A tryptophan on a β-strand is the most distinctive residue of this site, which also takes in a helix and nearby loops of a bacterial Hfq-related domain-containing protein. The binder was an antibody Fv, and each variant was ranked against the parent sequence, meaning the best design up to that point. All structures and binding outcomes here were predicted by computer, and none was measured in an experiment.

Target sequence: MTEFDTGLPSVRQVQTFIKDQQKIIIQLTTAETITGQVLWQDPQCLCVVDESNQSLLIWRQALIYIKPAP

Starting Fv: VH: QVQLQQSGPRLVRPSQTLSLTCAISGDSINSYNTAWNWIRQSPSRGLEWLGTTYDPDEDQNDYAVSVKSRITVNPDTSRNQFTLQLNSVTPEDTALYYCARNGPSIPLKYWGQGTLVTVSS VL: QSALTQPASVSGSPGQSITISCTGTSSDIGNNNFVSWYQQHPDKAPKVLLYYVNVRPSGVSSRFSGSKSGNTASLTISGLQAEDQADYHCSSNLGKYVLVFGGGTKLTVL

A model of the two together, with the target as the first chain:
Amino acid sequence: MTEFDTGLPSVRQVQTFIKDQQKIIIQLTTAETITGQVLWQDPQCLCVVDESNQSLLIWRQALIYIKPAP
Amino acid sequence: QVQLQQSGPRLVRPSQTLSLTCAISGDSINSYNTAWNWIRQSPSRGLEWLGTTYDPDEDQNDYAVSVKSRITVNPDTSRNQFTLQLNSVTPEDTALYYCARNGPSIPLKYWGQGTLVTVSS
Amino acid sequence: QSALTQPASVSGSPGQSITISCTGTSSDIGNNNFVSWYQQHPDKAPKVLLYYVNVRPSGVSSRFSGSKSGNTASLTISGLQAEDQADYHCSSNLGKYVLVFGGGTKLTVL
């Protein structure tokens, strides 16, 4: 049973990106880079809308890093 | 299916406090990635956002500037509901009041049935 | 908080296309993609038509489309039908769930 630990610093940082509508850059393990905004998160996934307004459901295991876009 | 059921008085005298309640079924007020809103509507001002509460641990400082000094939105996790308190009302506060829920992706998808509140002596 | 500007009314005939504008500042619209549109029939709560400028929720007709250029967001209704007669509201989320609405547009189908 997986509990969503909203107290984790990583979860809180992503929640801040969601609330602030921060444009972010995500590096995926596939070497692909996604630029967009996080709409929501759960224990396993981030839902990101990219610059083409397409929704992407990204599993956390595929992430290398997230940073604010310039 | 998420449902929002509003309750509260329909007539309030000037200078008194307007109190409304929004009861939630089909979801938890503690649901992560959701936000719970009060919005009112009048012929002269159209739709007007009043305030939002989201996750009980979150900042409660999300009120419209126009009402910031008079408004409180309180979550009640034990009853799965949230309330609006608007102090020192005047006839300009006469409006149709709605509660509404922002979901994870879709903003304001679920609305209460609306409560027409008249502020009059 | 800023108000979004919409025309007070627009009209069209069945089968035609119409566009409703929603103008704000760069903070409201120009640099902000959290723009939504709501349809409201008499005596009913608003219903979301579009969010994130042009994304349609499940169950919303493809006749409704959205776009943004500069500080103006637009709602386009193609193939206008009698049931499209309603009030239309635009909204922007300015971050931290601070919402602003336009004044609303009454669409009449002639």

Numbering is sequential along each chain, not by an antibody scheme. In the starting model, heavy-chain N33, P104 and S105 gathered around the target's W40, while the light chain reached from target K19 and Q21 across Q37 and L39 to V49 and N53.

Round 1, heavy-chain Y32P + light-chain N33Y, ranked lower than the starting sequence. Y32, in CDR-H1, had rested against target F4, T6, V11, Q15 and Q41, whereas light-chain N33 only grazed target Q37. The variant could not be placed reliably. Replacing a broad aromatic contact with proline is a plausible cost, but the two substitutions were not separated.

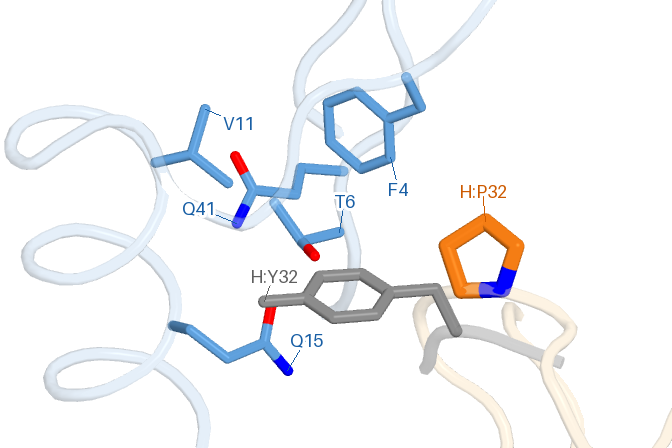
Heavy-chain Y32P beside target F4, T6, V11, Q15 and Q41, with the old side chain gray, the new one orange and target residues blue. Throughout, dashed lines are the polar contacts of just the one model drawn; a bond that most other predictions lack is treated as absent in the text.

Light-chain N93L, in round 2, was predicted to diminish binding. This CDR-L3 asparagine had hydrogen-bonded to target Q21 through both backbone and side chain. Leucine has no polar side-chain group, which may explain the result, although the new pose was too uncertain to check.

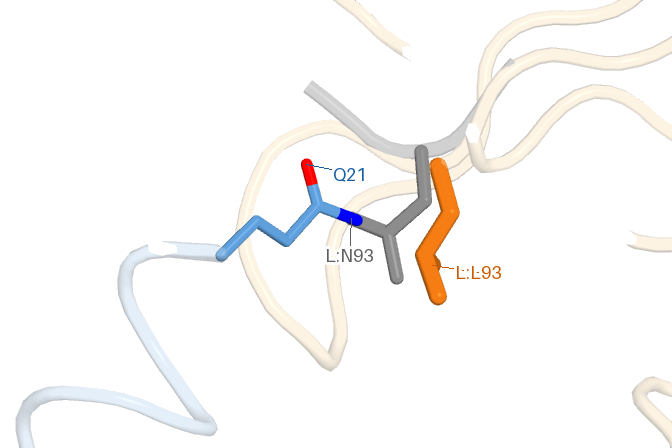
Light-chain N93L next to target Q21.

Round 3 tried light-chain N54F, which was inferior by the score. In CDR-L2, N54 had formed a hydrogen bond with the target's loop residue N53. No dependable pose emerged, but a phenyl ring is presumably a poor partner for that amide.

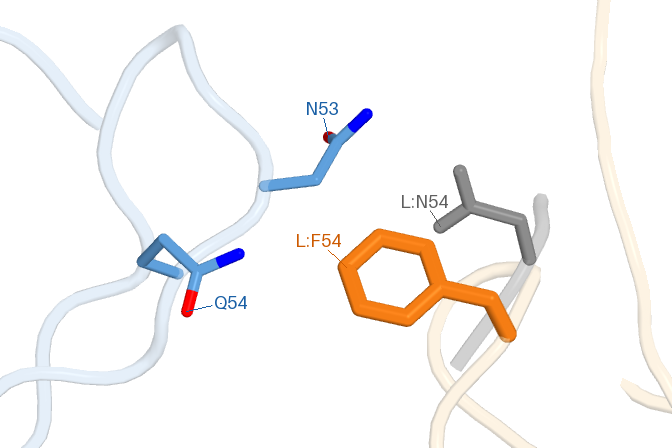
Light-chain N54F with target N53 and Q54.

With heavy-chain Y54K in round 4, the ranking hardly moved, and the parent sequence was kept. The CDR-H2 tyrosine had lain against target K19, while lysine made no lasting contact, suggesting that this packing contributed little.

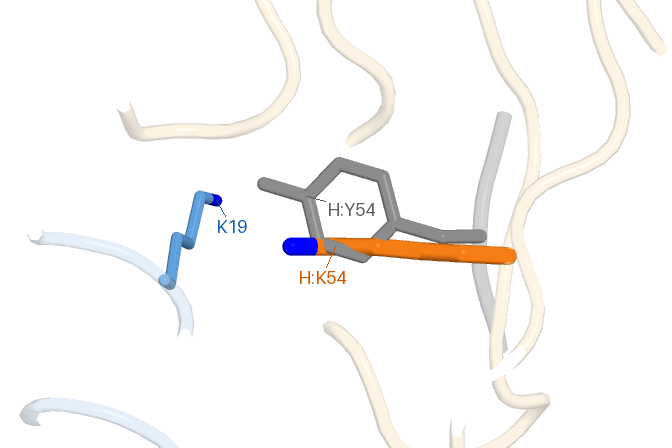
Heavy-chain Y54K near target K19.

In round 5, light-chain G95K was predicted to boost binding greatly. The CDR-L3 glycine had only brushed target K19 and Q21, but lysine formed a salt bridge with D20 on the target's helix. Its neighbour, light-chain K96, also gained packing against target I18 and a hydrogen bond to the backbone of target L39. The charge pair probably helped both directly and by reseating the loop. This variant became the parent sequence.

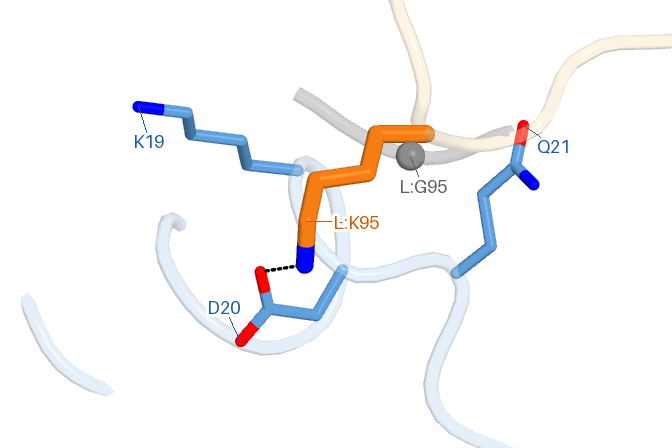
Light-chain G95K alongside target K19, D20 and Q21.

Round 6 combined heavy-chain Y32V + D55N and ranked about level, so neither was retained. Valine gave up the tyrosine's contact with target F4 and T6, and position 55 in CDR-H2 had no persistent contact as either residue. The aromatic contact therefore looked dispensable, unless D55N offset its loss.

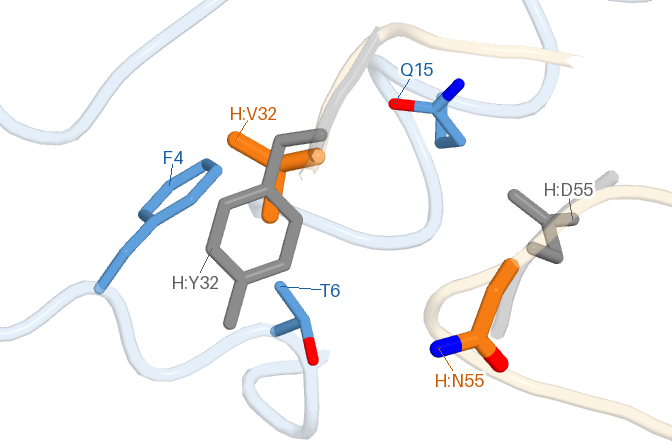
Heavy-chain Y32V + D55N with target F4, T6 and Q15.

The round 7 pair, light-chain N33D + F34Y, was predicted to destabilize the complex. In CDR-L1, tyrosine covered target Q21, Q37 and L39 as phenylalanine had, and position 33 still only skimmed target N53. However, light-chain Y52 lost its backbone hydrogen bond to that asparagine. Either the added charge or the added hydroxyl could have been responsible.

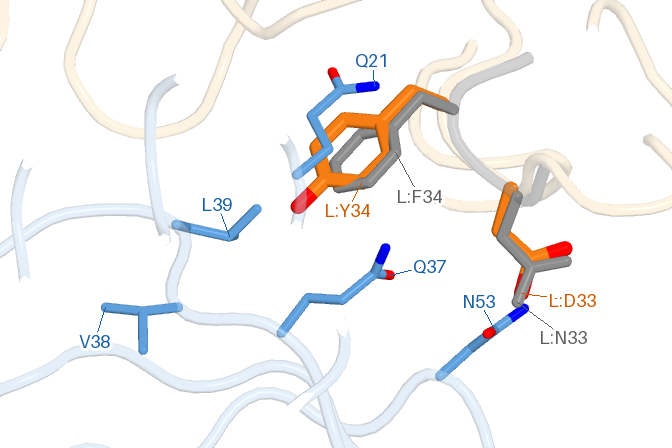
Light-chain N33D + F34Y among target Q21, Q37, V38, L39 and N53.

Heavy-chain N33G + light-chain L94I ranked lower in round 8. The CDR-H1 asparagine had leaned on target W40 and hydrogen-bonded to the backbone of target Q41, and glycine did neither. Light-chain position 94 stayed in marginal contact with target Q21, so the glycine is the likelier cause, though it was not tested alone.

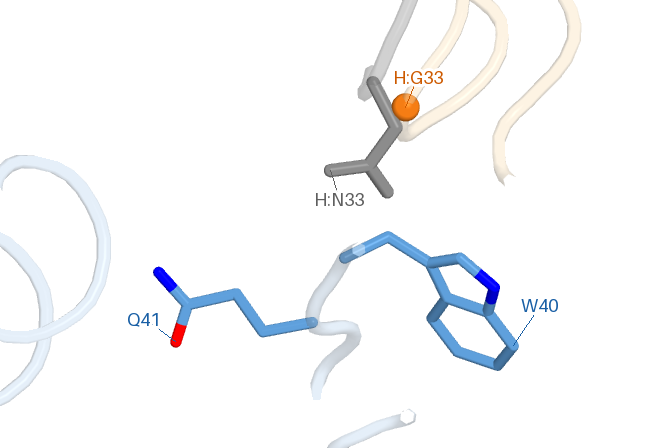
Heavy-chain N33G beside target W40 and Q41.

Round 9 introduced heavy-chain N33D, which was far inferior by the score. Aspartate kept the contacts with target W40 and Q41 and added a hydrogen bond to target Q15. Elsewhere, heavy-chain Y32 gained a hydrogen bond to target Q41, while light-chain Y52 lost its backbone bond to target N53. These changes do not explain so large a drop. One possibility is the cost of stripping water from a carboxylate held against tryptophan.

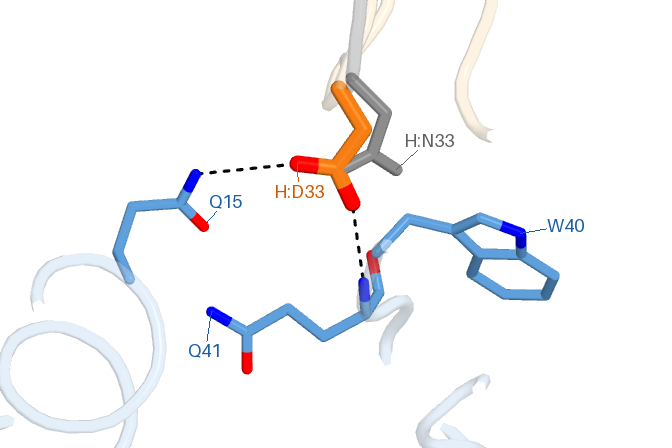
Heavy-chain N33D with target Q15, W40 and Q41.

Light-chain V55N left predicted binding essentially unchanged in round 10 and was not adopted. Both residues at this CDR-L2 position sat at the fringe of target N53. That target residue gained a hydrogen bond from light-chain N33 and lost those from light-chain Y52 and N54, apparently an even trade.

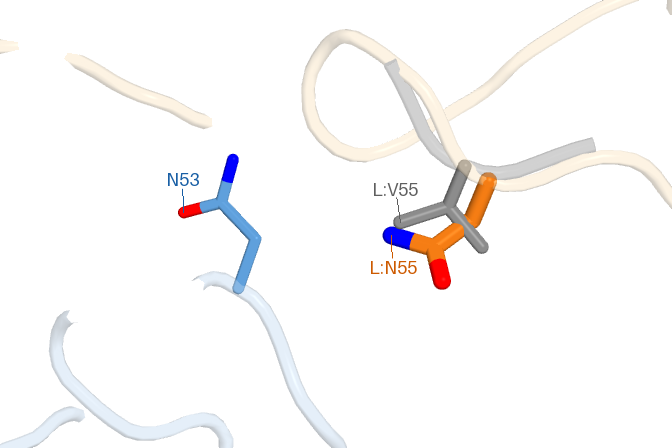
Light-chain V55N near target N53.

In round 11, heavy-chain S105I was predicted to diminish binding sharply. The CDR-H3 serine had hydrogen-bonded to target W40, whereas isoleucine scarcely met it. Tryptophan is largely hydrophobic, but its ring NH is a hydrogen-bond donor, and a small hydroxyl partner seemed to suit it here.

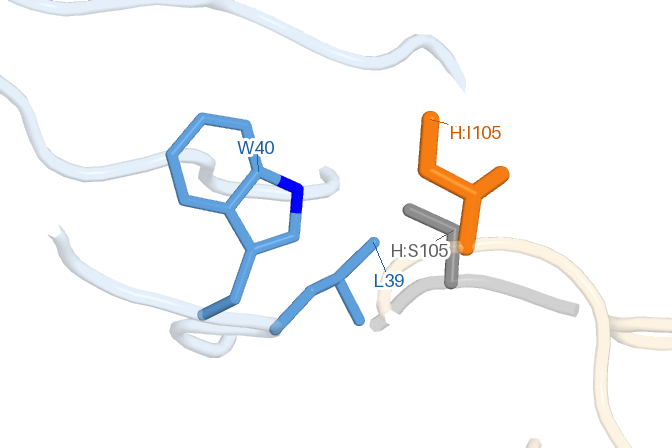
Heavy-chain S105I next to target L39 and W40.

Round 12, heavy-chain P104I + light-chain F34L, ranked far lower. The CDR-H3 proline had sat against target W40, and the phenylalanine against target Q21, Q37 and L39. The variant gave no trustworthy pose. Lost loop rigidity, lost aromatic surface or both could account for the fall.

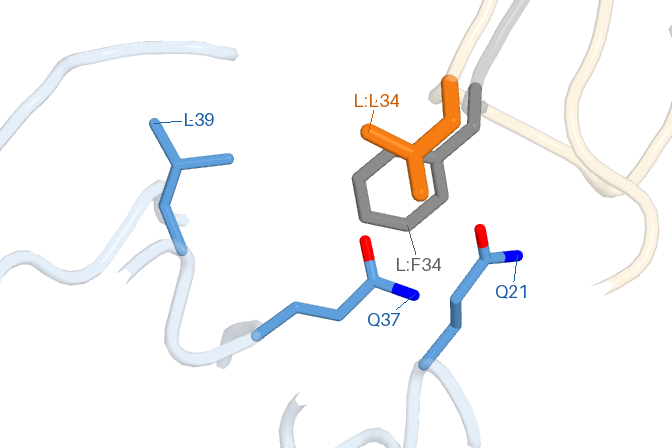
Light-chain F34L with target Q21, Q37 and L39.

Heavy-chain Q60G + light-chain K96R, in round 13, was predicted to stabilize the complex. Glycine removed only a faint CDR-H2 contact with target K19. Arginine preserved the lysine's packing against target I18 and K19, its backbone pairing with K19 and its hydrogen bond to the backbone of target L39, while its own backbone gained a bond to target Q21. The contacts point toward arginine, but its effect was not isolated. Both substitutions entered the parent sequence.

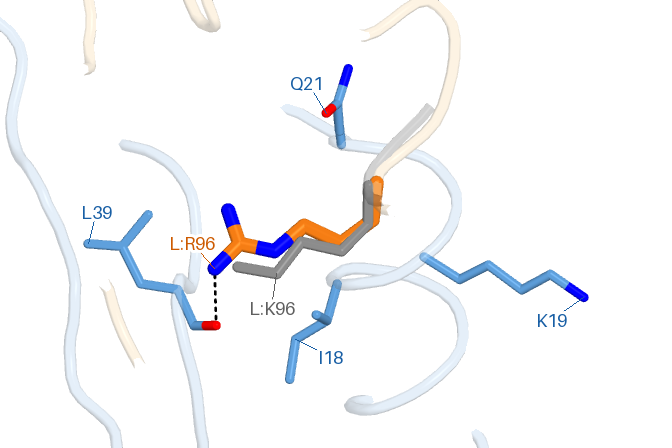
Light-chain K96R among target I18, K19, Q21 and L39.

Round 14 tested heavy-chain S105F, and the complex was predicted to be strongly destabilized. Phenylalanine reached target C47 and S55, heavy-chain Y32 met target D42, and the backbone of heavy-chain P104 hydrogen-bonded to target W40. Yet the serine's own bond to W40 was gone, and light-chain Y52 lost its hydrogen bond and packing with target Q37. Together with S105I, this suggested that hydrophobic bulk could not stand in for the small polar side chain.

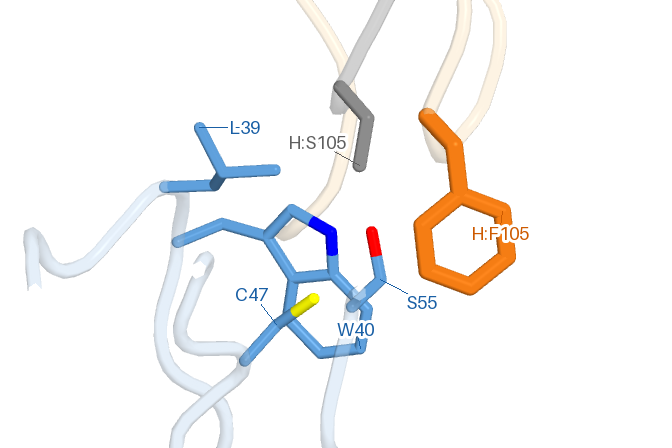
Heavy-chain S105F with target L39, W40, C47 and S55.

Light-chain V55L was superior by the score in round 15 and was carried forward. Valine had merely grazed target N53, while leucine settled against target V49. A longer nonpolar side chain probably reached a hydrophobic patch that neither valine nor the polar asparagine had used.

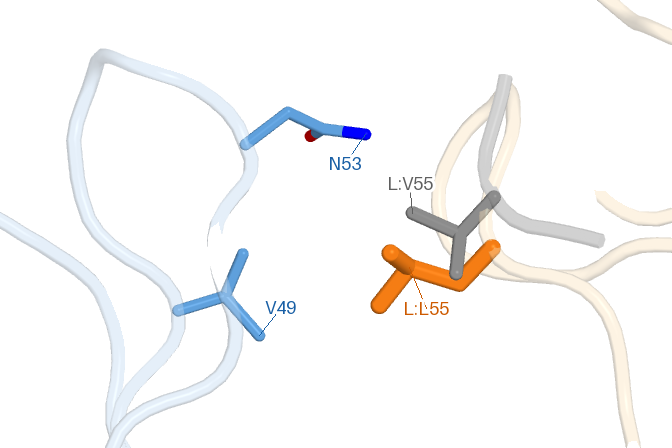
Light-chain V55L beside target V49 and N53.

In round 16, light-chain R96S ranked far below the parent sequence. Serine retained the backbone pairing with target K19 but lost the packing against target I18, K19 and L39 and the hydrogen bonds to Q21 and L39. The bond from heavy-chain S105 to target W40 and the contact of light-chain L55 with target V49 also disappeared, so the long side chain may have helped position the whole Fv.

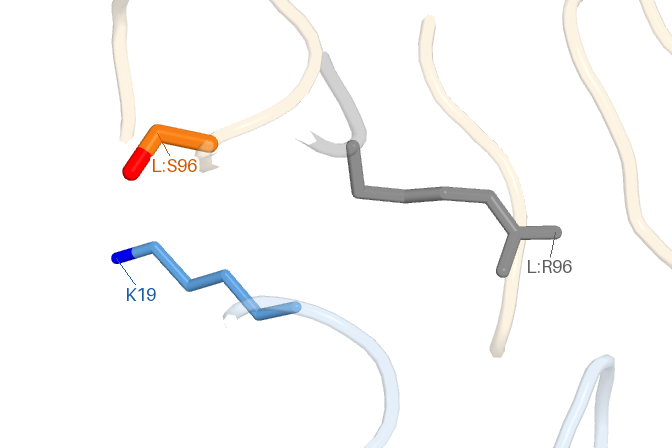
Light-chain R96S near target K19, with the old binder laid onto the new pose.

The best design overall came from round 15. It carried heavy-chain Q60G and light-chain V55L + G95K + K96R, ranked far higher than the start, and had a confidently predicted interface.

Final Fv: VH: QVQLQQSGPRLVRPSQTLSLTCAISGDSINSYNTAWNWIRQSPSRGLEWLGTTYDPDEDGNDYAVSVKSRITVNPDTSRNQFTLQLNSVTPEDTALYYCARNGPSIPLKYWGQGTLVTVSS VL: QSALTQPASVSGSPGQSITISCTGTSSDIGNNNFVSWYQQHPDKAPKVLLYYVNLRPSGVSSRFSGSKSGNTASLTISGLQAEDQADYHCSSNLKRYVLVFGGGTKLTVL

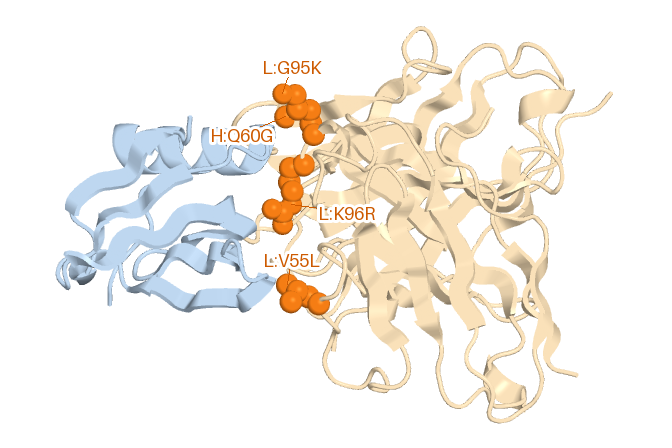
The whole final complex, with the target pale blue, the binder pale orange and side chains that differ from the start shown as orange spheres.

For this target, the predictions favored compact, neutral partners around W40: asparagine at heavy-chain 33 and serine at heavy-chain 105, with heavy-chain P104 alongside. At the end of the target's helix they favored long, basic side chains, namely lysine at light-chain 95 and arginine at light-chain 96, the latter spanning target I18, K19 and L39. The lysine's salt bridge to target D20 appeared when it was introduced but was not among the final model's contacts. Along the strands and loops, the preferred design used aromatic light-chain F34 and Y52, a leucine at light-chain 55 for target V49, and asparagines at light-chain 54 and 93.

The predictions disfavored hydrophobic bulk at heavy-chain 105, a negative charge at heavy-chain 33, a short side chain at light-chain 96, and nonpolar replacements for light-chain N54 or N93. Heavy-chain Y54 appeared more tolerant of change, as did heavy-chain Y32 in the pair that made it valine.